Engineer: What is the target, and where is the site?

Analyst: It is a glutaredoxin domain-containing protein from Spizellomycetales fungi. The site spans helices, strands and connecting loops, with charged and nonpolar side chains close together.

Engineer: The binder is a nanobody, and numbering runs sequentially along each chain.

Target: MAKPDNVVCEDGVCHIDFSKNKKAAASSSSQSDVSKQVEDAIAKHKVLIYSKTYCPYCDKAKALLKSKNVNYEIIELDTVKDGEKMHAHLKELSGQTTVPNIYINGKHIGGCSDLIELDQSGELDKLLQ

Starting nanobody: EVQLVESGGGLVQPGGSLRLSCAASGRYSSIFRMGWFRQAPGKGRELVASILTTGSSTYYPDSVEGRFTISRDNAKRMVYLQMNSLRAEDTAVYYCAAGTSIREDAPYDYWGQGTQVTVSS

Analyst: That nanobody has no reliable placement on the target. All structures and binding effects here are computed, not measured.

Engineer: We compare each mutant with the template, the best design so far. Do lysine in place of Ser29 and leucine in place of Phe32, both in CDR1, make a better binder?

Analyst: Yes, a far better one by prediction, and it becomes the template. In the pose that emerges, the binder's Leu32 rests against the target's Leu93, a natural nonpolar pairing, while Lys29 only grazes the target's Ser94. The swaps arrive together, so neither gets sole credit.

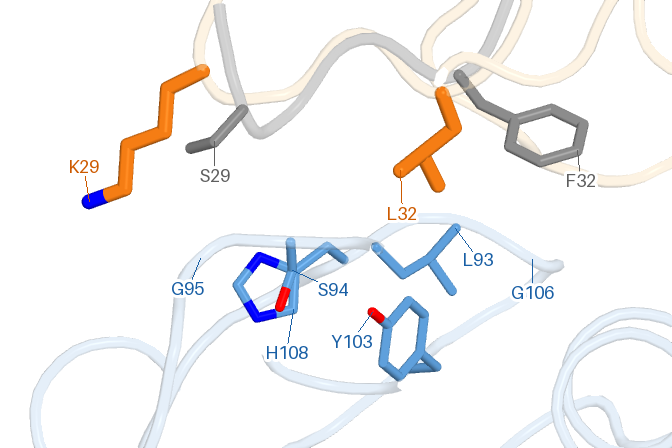
Leucine in place of Phe32 and lysine in place of Ser29 near the target's Leu93 and Ser94, with old side chains gray, new ones orange and target residues blue. These views use one predicted model apiece and draw its polar contacts as dashes; only those that persist from model to model count as bonds in the text.

Engineer: With alanine in place of Leu32 and glycine in place of Thr100 in CDR3, does the mutant bind less well than the template?

Analyst: Yes, it is predicted to bind far less well. Ala32 loses the contact with the target's Leu93, while position 100 skims the target's Gly106, Lys107 and His108 either way. Lost nonpolar packing is a plausible cause, though glycine may also loosen the loop.

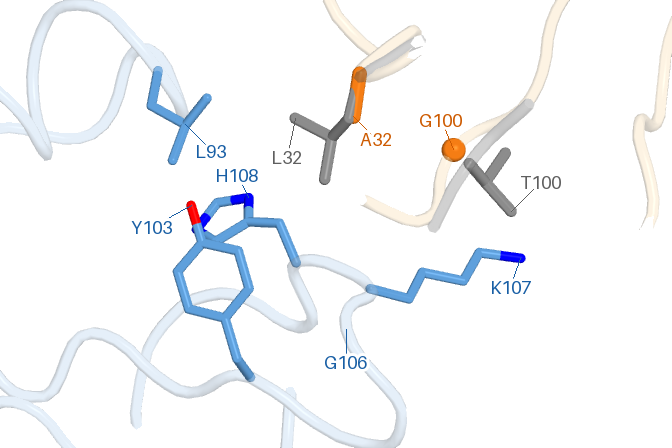
Alanine in place of Leu32 and glycine in place of Thr100, with the target's Leu93, Gly106, Lys107 and His108.

Engineer: Take histidine in place of Thr54 in CDR2 and proline in place of Ser101 in CDR3. Do they raise, lower or preserve binding?

Analyst: They lower predicted binding sharply, leaving no reliable pose. Thr54 hydrogen-bonds to the target's Glu39 and sits against its His89, Glu92 and Leu93, where a ring may not fit. Ser101 hydrogen-bonds to the target's Asn105 backbone and leans on its Lys107, and proline cannot donate that bond.

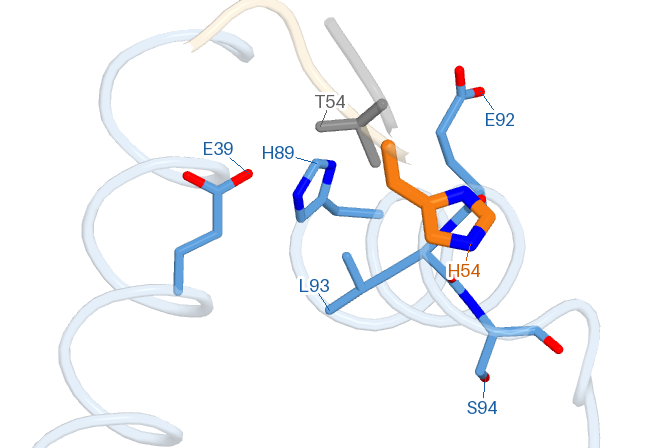
Histidine in place of Thr54, laid onto the template's pose beside the target's Glu39, His89, Glu92 and Leu93.

Engineer: Does tyrosine in place of Arg103 in CDR3 improve the binder?

Analyst: No, the prediction is far worse, and the placement becomes uncertain. Arg103 hydrogen-bonds to the backbone of the target's Ala43 and lies against that residue and Asn105. A rigid ring probably cannot mimic arginine's flexible reach.

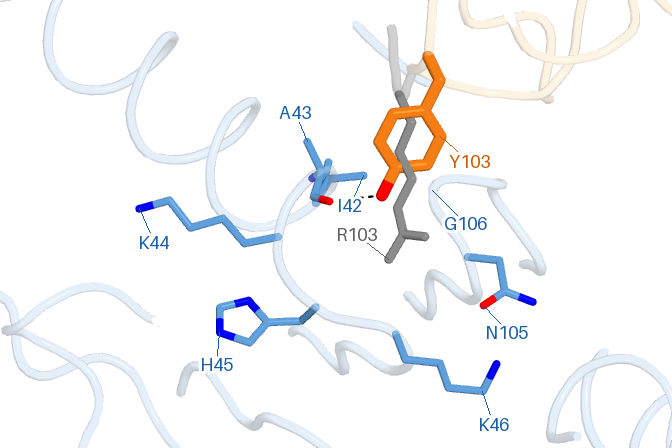
Tyrosine in place of Arg103, near the target's Ala43 and Asn105.

Engineer: Is binding weaker with arginine in place of Thr100 and alanine in place of Ser101?

Analyst: Yes, predicted binding is much weaker, with no settled pose. Thr100 only brushes the target, but arginine there might be repelled by the target's Lys107. Alanine also lacks the hydroxyl Ser101 can offer the target's Asn105 backbone.

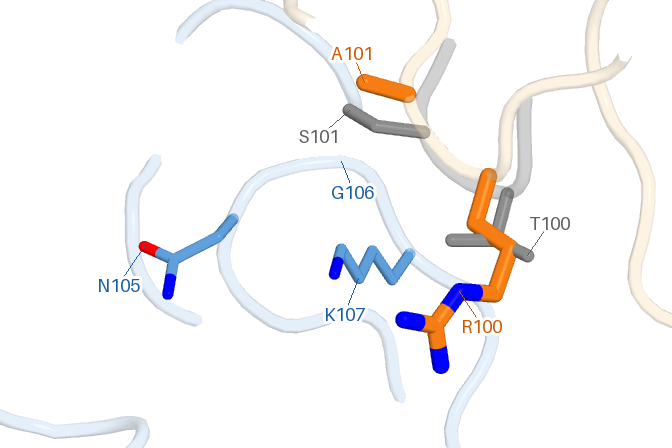
Arginine in place of Thr100 and alanine in place of Ser101, laid onto the template's pose by the target's Asn105, Gly106 and Lys107.

Engineer: Do tyrosine in place of Thr54 and lysine in place of Ser101 raise, lower or preserve binding?

Analyst: They lower it greatly in the model, and no dependable pose remains. Tyrosine may crowd threonine's spot against the target's His89, Glu92 and Leu93, and lysine would bring positive charge beside the target's Lys107. Either could be responsible.

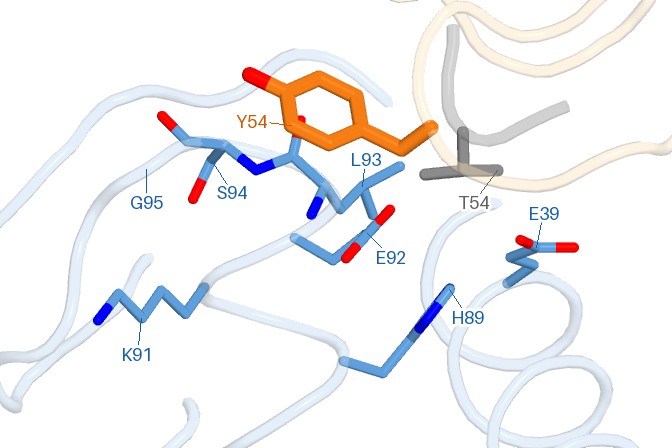
Tyrosine in place of Thr54, laid onto the template's pose near the target's His89, Glu92 and Leu93.

Engineer: Do asparagine in place of Thr53 in CDR2 and tyrosine in place of Ser101 make a better binder?

Analyst: Yes, it is predicted to be better, and both swaps enter the template. Asn53 hydrogen-bonds to the backbone of the target's Leu93, which threonine hardly reached. Tyr101 gives up serine's hydrogen bond but lies against the target's Asn105 and Lys107.

Elsewhere, the binder's Lys29 gains a salt bridge to the target's Asp114, and Ser30 packs and hydrogen-bonds with the target's His108. The binder's Arg103 loses its Ala43 contacts and its packing on Asn105. The gain may come from this wider rearrangement.

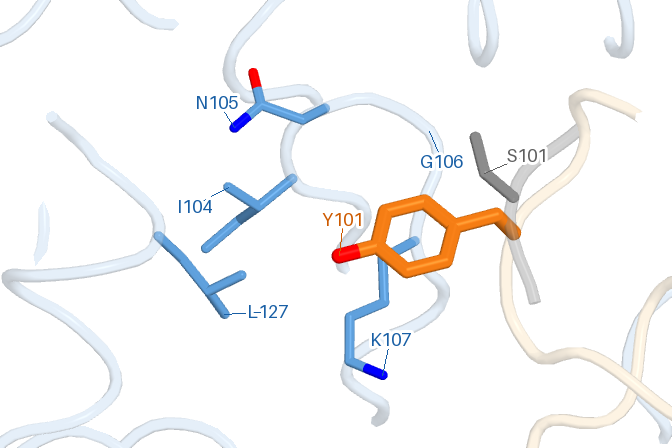
Tyrosine in place of Ser101, beside the target's Asn105 and Lys107.

Engineer: Does the mutant with alanine in place of Thr54 bind less well than the template?

Analyst: No, it is expected to bind better, so alanine stays. It gives up the hydrogen bond to the target's Glu39 and the contact with His89, but still nestles against Glu92 and Leu93. Since this swap comes alone, that bond is dispensable, and a smaller side chain may let the loop sit more comfortably.

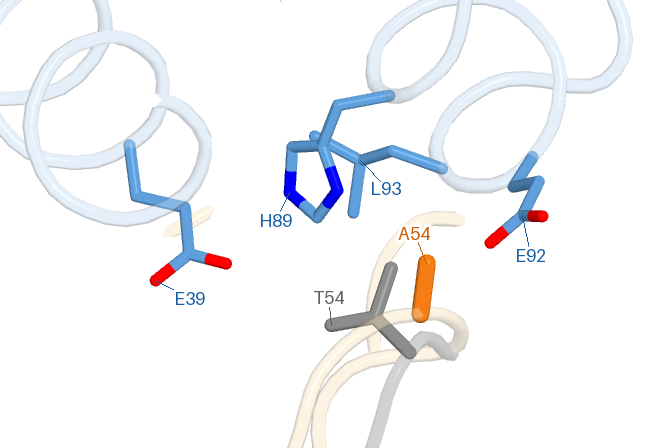
Alanine in place of Thr54, with the target's Glu39, His89, Glu92 and Leu93.

Engineer: Does tyrosine in place of Leu52 in CDR2 raise, lower or preserve binding?

Analyst: It lowers computed binding steeply. Leu52 touches both Glu39 and Leu93 of the target, whereas tyrosine keeps only Glu39, and the pose shifts. The binder's Lys29 now meets the target's Gln96, and Ser57 hydrogen-bonds to Glu39, but these do not compensate. The ring seems a poor fit.

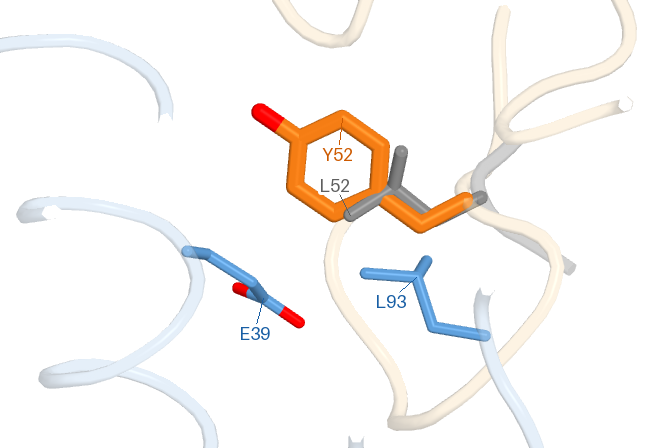
Tyrosine in place of Leu52, near the target's Glu39 and Leu93.

Engineer: Do glutamine in place of Ser30 in CDR1 and serine in place of Ile102 in CDR3 improve the binder?

Analyst: No, the mutant is predicted to be far worse and has no clear placement. Ile102 lies against the target's Glu39, Ile42, Ala43 and Gly106, with a backbone-to-backbone hydrogen bond to Gly106. Serine would offer little nonpolar surface there, and glutamine may be too long to keep Ser30's bond to the target's His108.

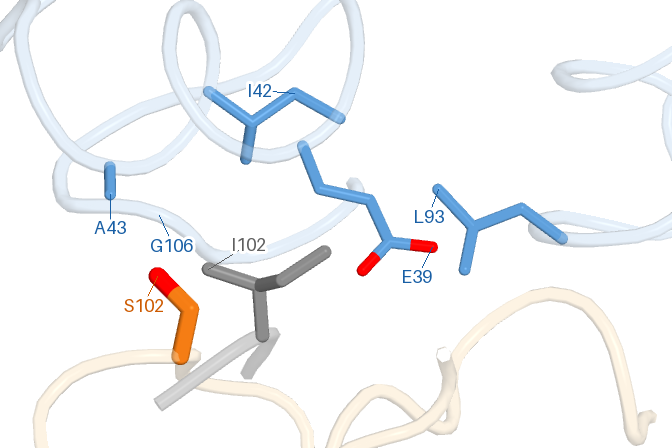
Serine in place of Ile102, among the target's Glu39, Ile42, Ala43 and Gly106.

Engineer: Is binding weaker with isoleucine in place of Ala54 and arginine in place of Tyr101?

Analyst: Yes, far weaker by prediction, without a trustworthy pose. Isoleucine puts branched bulk back against the target's Glu92 and Leu93. Arginine replaces the ring lying on the target's Asn105 and Lys107 with a charge that the lysine could repel.

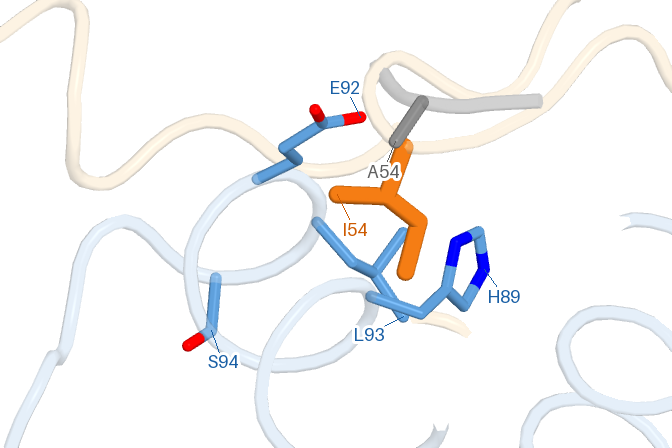
Isoleucine in place of Ala54, laid onto the template's pose by the target's Glu92 and Leu93.

Engineer: Do tyrosine in place of Asn53 and phenylalanine in place of Gly55, both in CDR2, raise, lower or preserve binding?

Analyst: They lower modelled binding substantially, and the pose is unresolved. In the current template, Asn53 only skims the target's Glu92 and Leu93, and Gly55 its His89. Such light contacts explain little, but large rings may crowd the loop or change its shape.

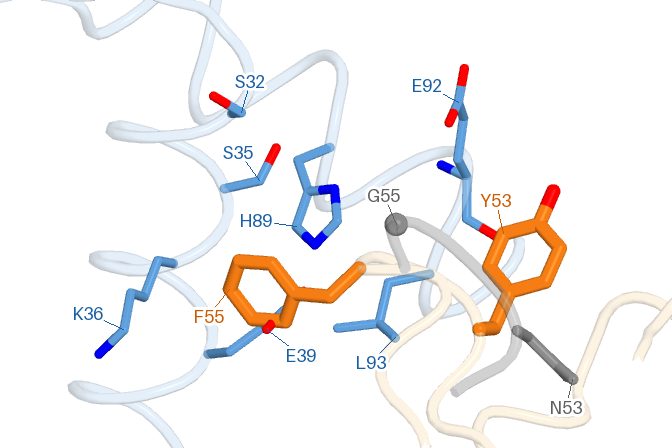
Tyrosine in place of Asn53 and phenylalanine in place of Gly55, laid onto the template's pose near the target's His89, Glu92 and Leu93.

Engineer: Does arginine in place of Leu52 make a better binder?

Analyst: No, a far worse one is predicted. Arginine stays against the target's Glu39 and adds a salt bridge to it, but loses Leu93, while the binder's Ile102 stops packing on the target's Gly106. The charge pair apparently cannot make up for the disturbed fit.

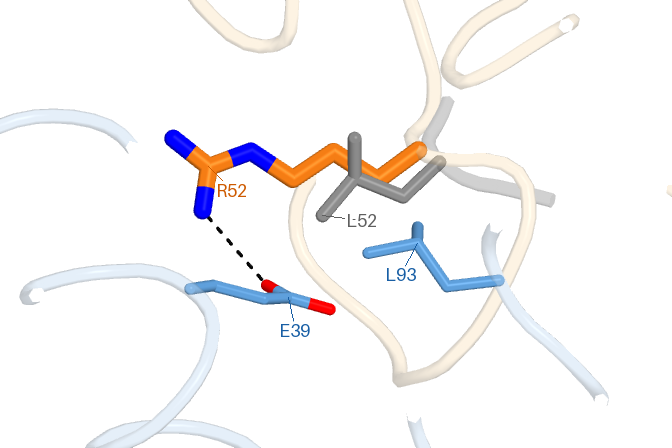
Arginine in place of Leu52, beside the target's Glu39 and Leu93.

Engineer: With isoleucine in place of Leu52 and asparagine in place of Asp109 in CDR3, does the mutant bind less well?

Analyst: Yes, much less well in the model, with no firm placement. Isoleucine branches closer to the backbone than leucine and may sit differently against the target's Glu39 and Leu93. Asp109 hardly touches the target's Lys107, though neutralizing it could remove some attraction. The contacts do not settle the cause.

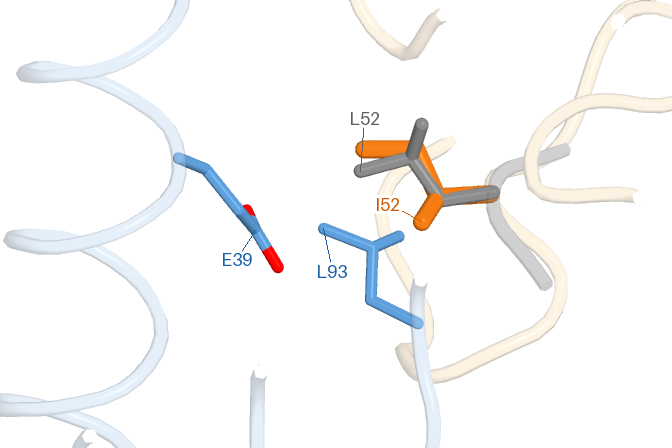
Isoleucine in place of Leu52, laid onto the template's pose near the target's Glu39 and Leu93.

Engineer: Do phenylalanine in place of Ile102 and tyrosine in place of Arg103 raise, lower or preserve binding?

Analyst: They lower predicted binding heavily, leaving the pose uncertain. Phenylalanine may overfill isoleucine's space by the target's Ile42 and Ala43, and Arg103's current hydrogen bond to the target's Asn105 backbone is at stake. Tyr103 also fares badly alone on an earlier template, so phenylalanine need not be the cause.

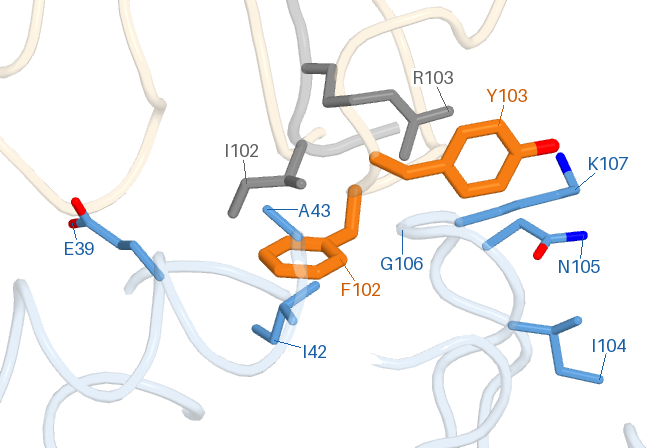
Phenylalanine in place of Ile102 and tyrosine in place of Arg103, laid onto the template's pose by the target's Ile42, Ala43 and Asn105.

Engineer: Do lysine in place of Ser56 and arginine in place of Ser57, both in CDR2, improve the binder?

Analyst: Yes, the prediction is better, and both join the template. Ser57 only grazes the target's Glu39, whereas Arg57 lies along it and forms salt bridges with Glu39 and Asp40. Position 56 makes no lasting contact either way, and the binder's Leu52 loses touch with the target's Leu93. The salt bridges are the likely benefit, though arginine is not tested alone.

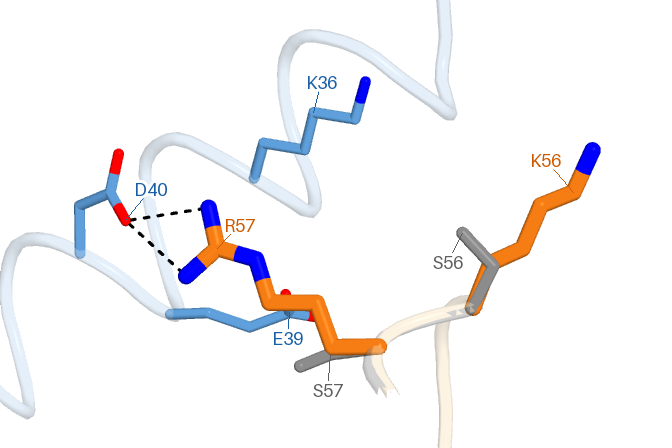
Arginine in place of Ser57 and lysine in place of Ser56, with the old binder laid onto the new pose near the target's Lys36, Glu39 and Asp40.

Engineer: Is binding weaker with isoleucine in place of Ala54 and phenylalanine in place of Tyr101?

Analyst: Yes, it is expected to be far weaker, with no reliable pose. Phenylalanine keeps a ring for the target's Asn105 and Lys107, dropping only the hydroxyl. Suspicion therefore falls again on isoleucine crowding the target's Glu92 and Leu93, although the hydroxyl may matter too.

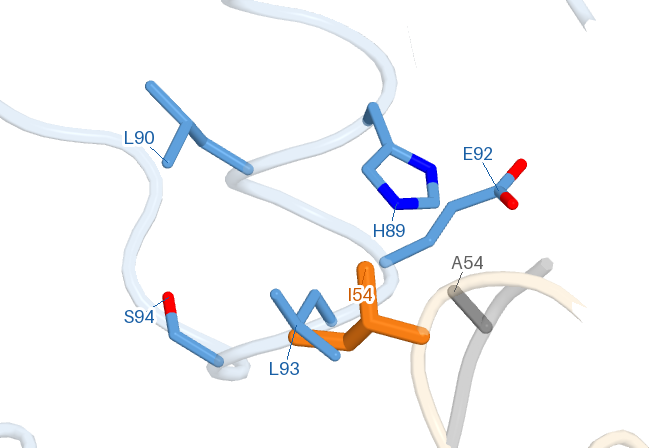
Isoleucine in place of Ala54, laid onto the template's pose beside the target's His89, Glu92 and Leu93.

Engineer: Do tyrosine in place of Arg57 and leucine in place of Ile102 raise, lower or preserve binding?

Analyst: They lower computed binding severely, and no convincing pose appears. Tyrosine cannot form arginine's salt bridges to the target's Glu39 and Asp40. Leucine stays nonpolar but presents a different shape to the target's Ile42 and Ala43, so both may contribute.

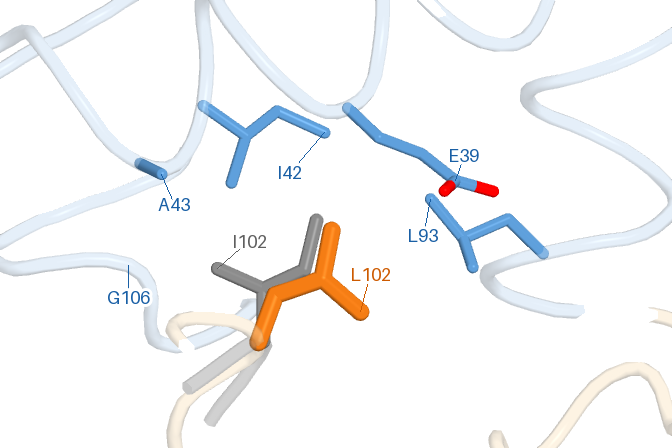
Leucine in place of Ile102, among the target's Glu39, Ile42, Ala43 and Gly106.

Engineer: Which design is best overall?

Analyst: The template carrying Lys29, Leu32, Asn53, Ala54, Lys56, Arg57 and Tyr101. It is predicted to bind far better than the start, with a confidently modelled interface.

Its sequence: EVQLVESGGGLVQPGGSLRLSCAASGRYKSILRMGWFRQAPGKGRELVASILNAGKRTYYPDSVEGRFTISRDNAKRMVYLQMNSLRAEDTAVYYCAAGTYIREDAPYDYWGQGTQVTVSS

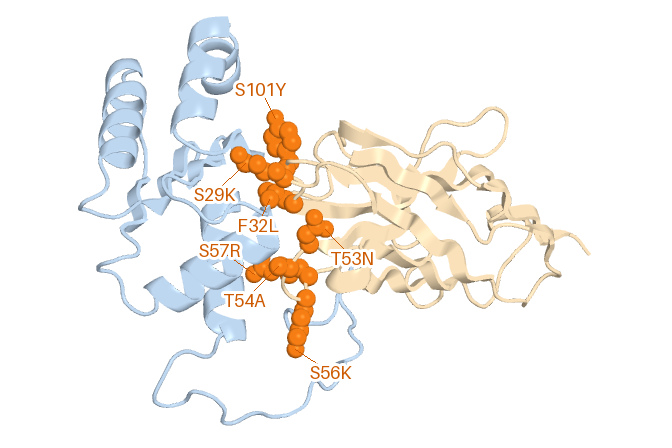
The whole final complex, with the target pale blue, the binder pale orange and side chains that differ from the start as orange spheres.

Engineer: What does this target want from a binder?

Analyst: The predictions favor a close-fitting nonpolar center. The binder's Leu32 covers the target's Leu93, Ser94, Tyr103 and His108, and Ile102 fits by the target's Ile42 and Ala43. In CDR2, they favor leucine at 52 against the target's Glu39 and a small side chain at 54 against its Glu92 and Leu93.

Around that, they favor positive charges facing acids: the binder's Lys29 at the target's Asp114, and Arg57 at its Glu39 and Asp40. A small polar Ser30 bonds to the target's His108 and Ser94 backbone. In CDR3, Thr100 and Ile102 bond to the target's backbone at His108 and Gly106, Tyr101 lies on Asn105 and Lys107, and Arg103 reaches the Asn105 backbone.

The clearest swaps to avoid are tyrosine or arginine at 52 and tyrosine at 103. Bulk at 53 to 55, positive charge at 100 or 101, and shrinking Leu32 or replacing Ile102 also look unfavorable, though that evidence comes only from paired swaps.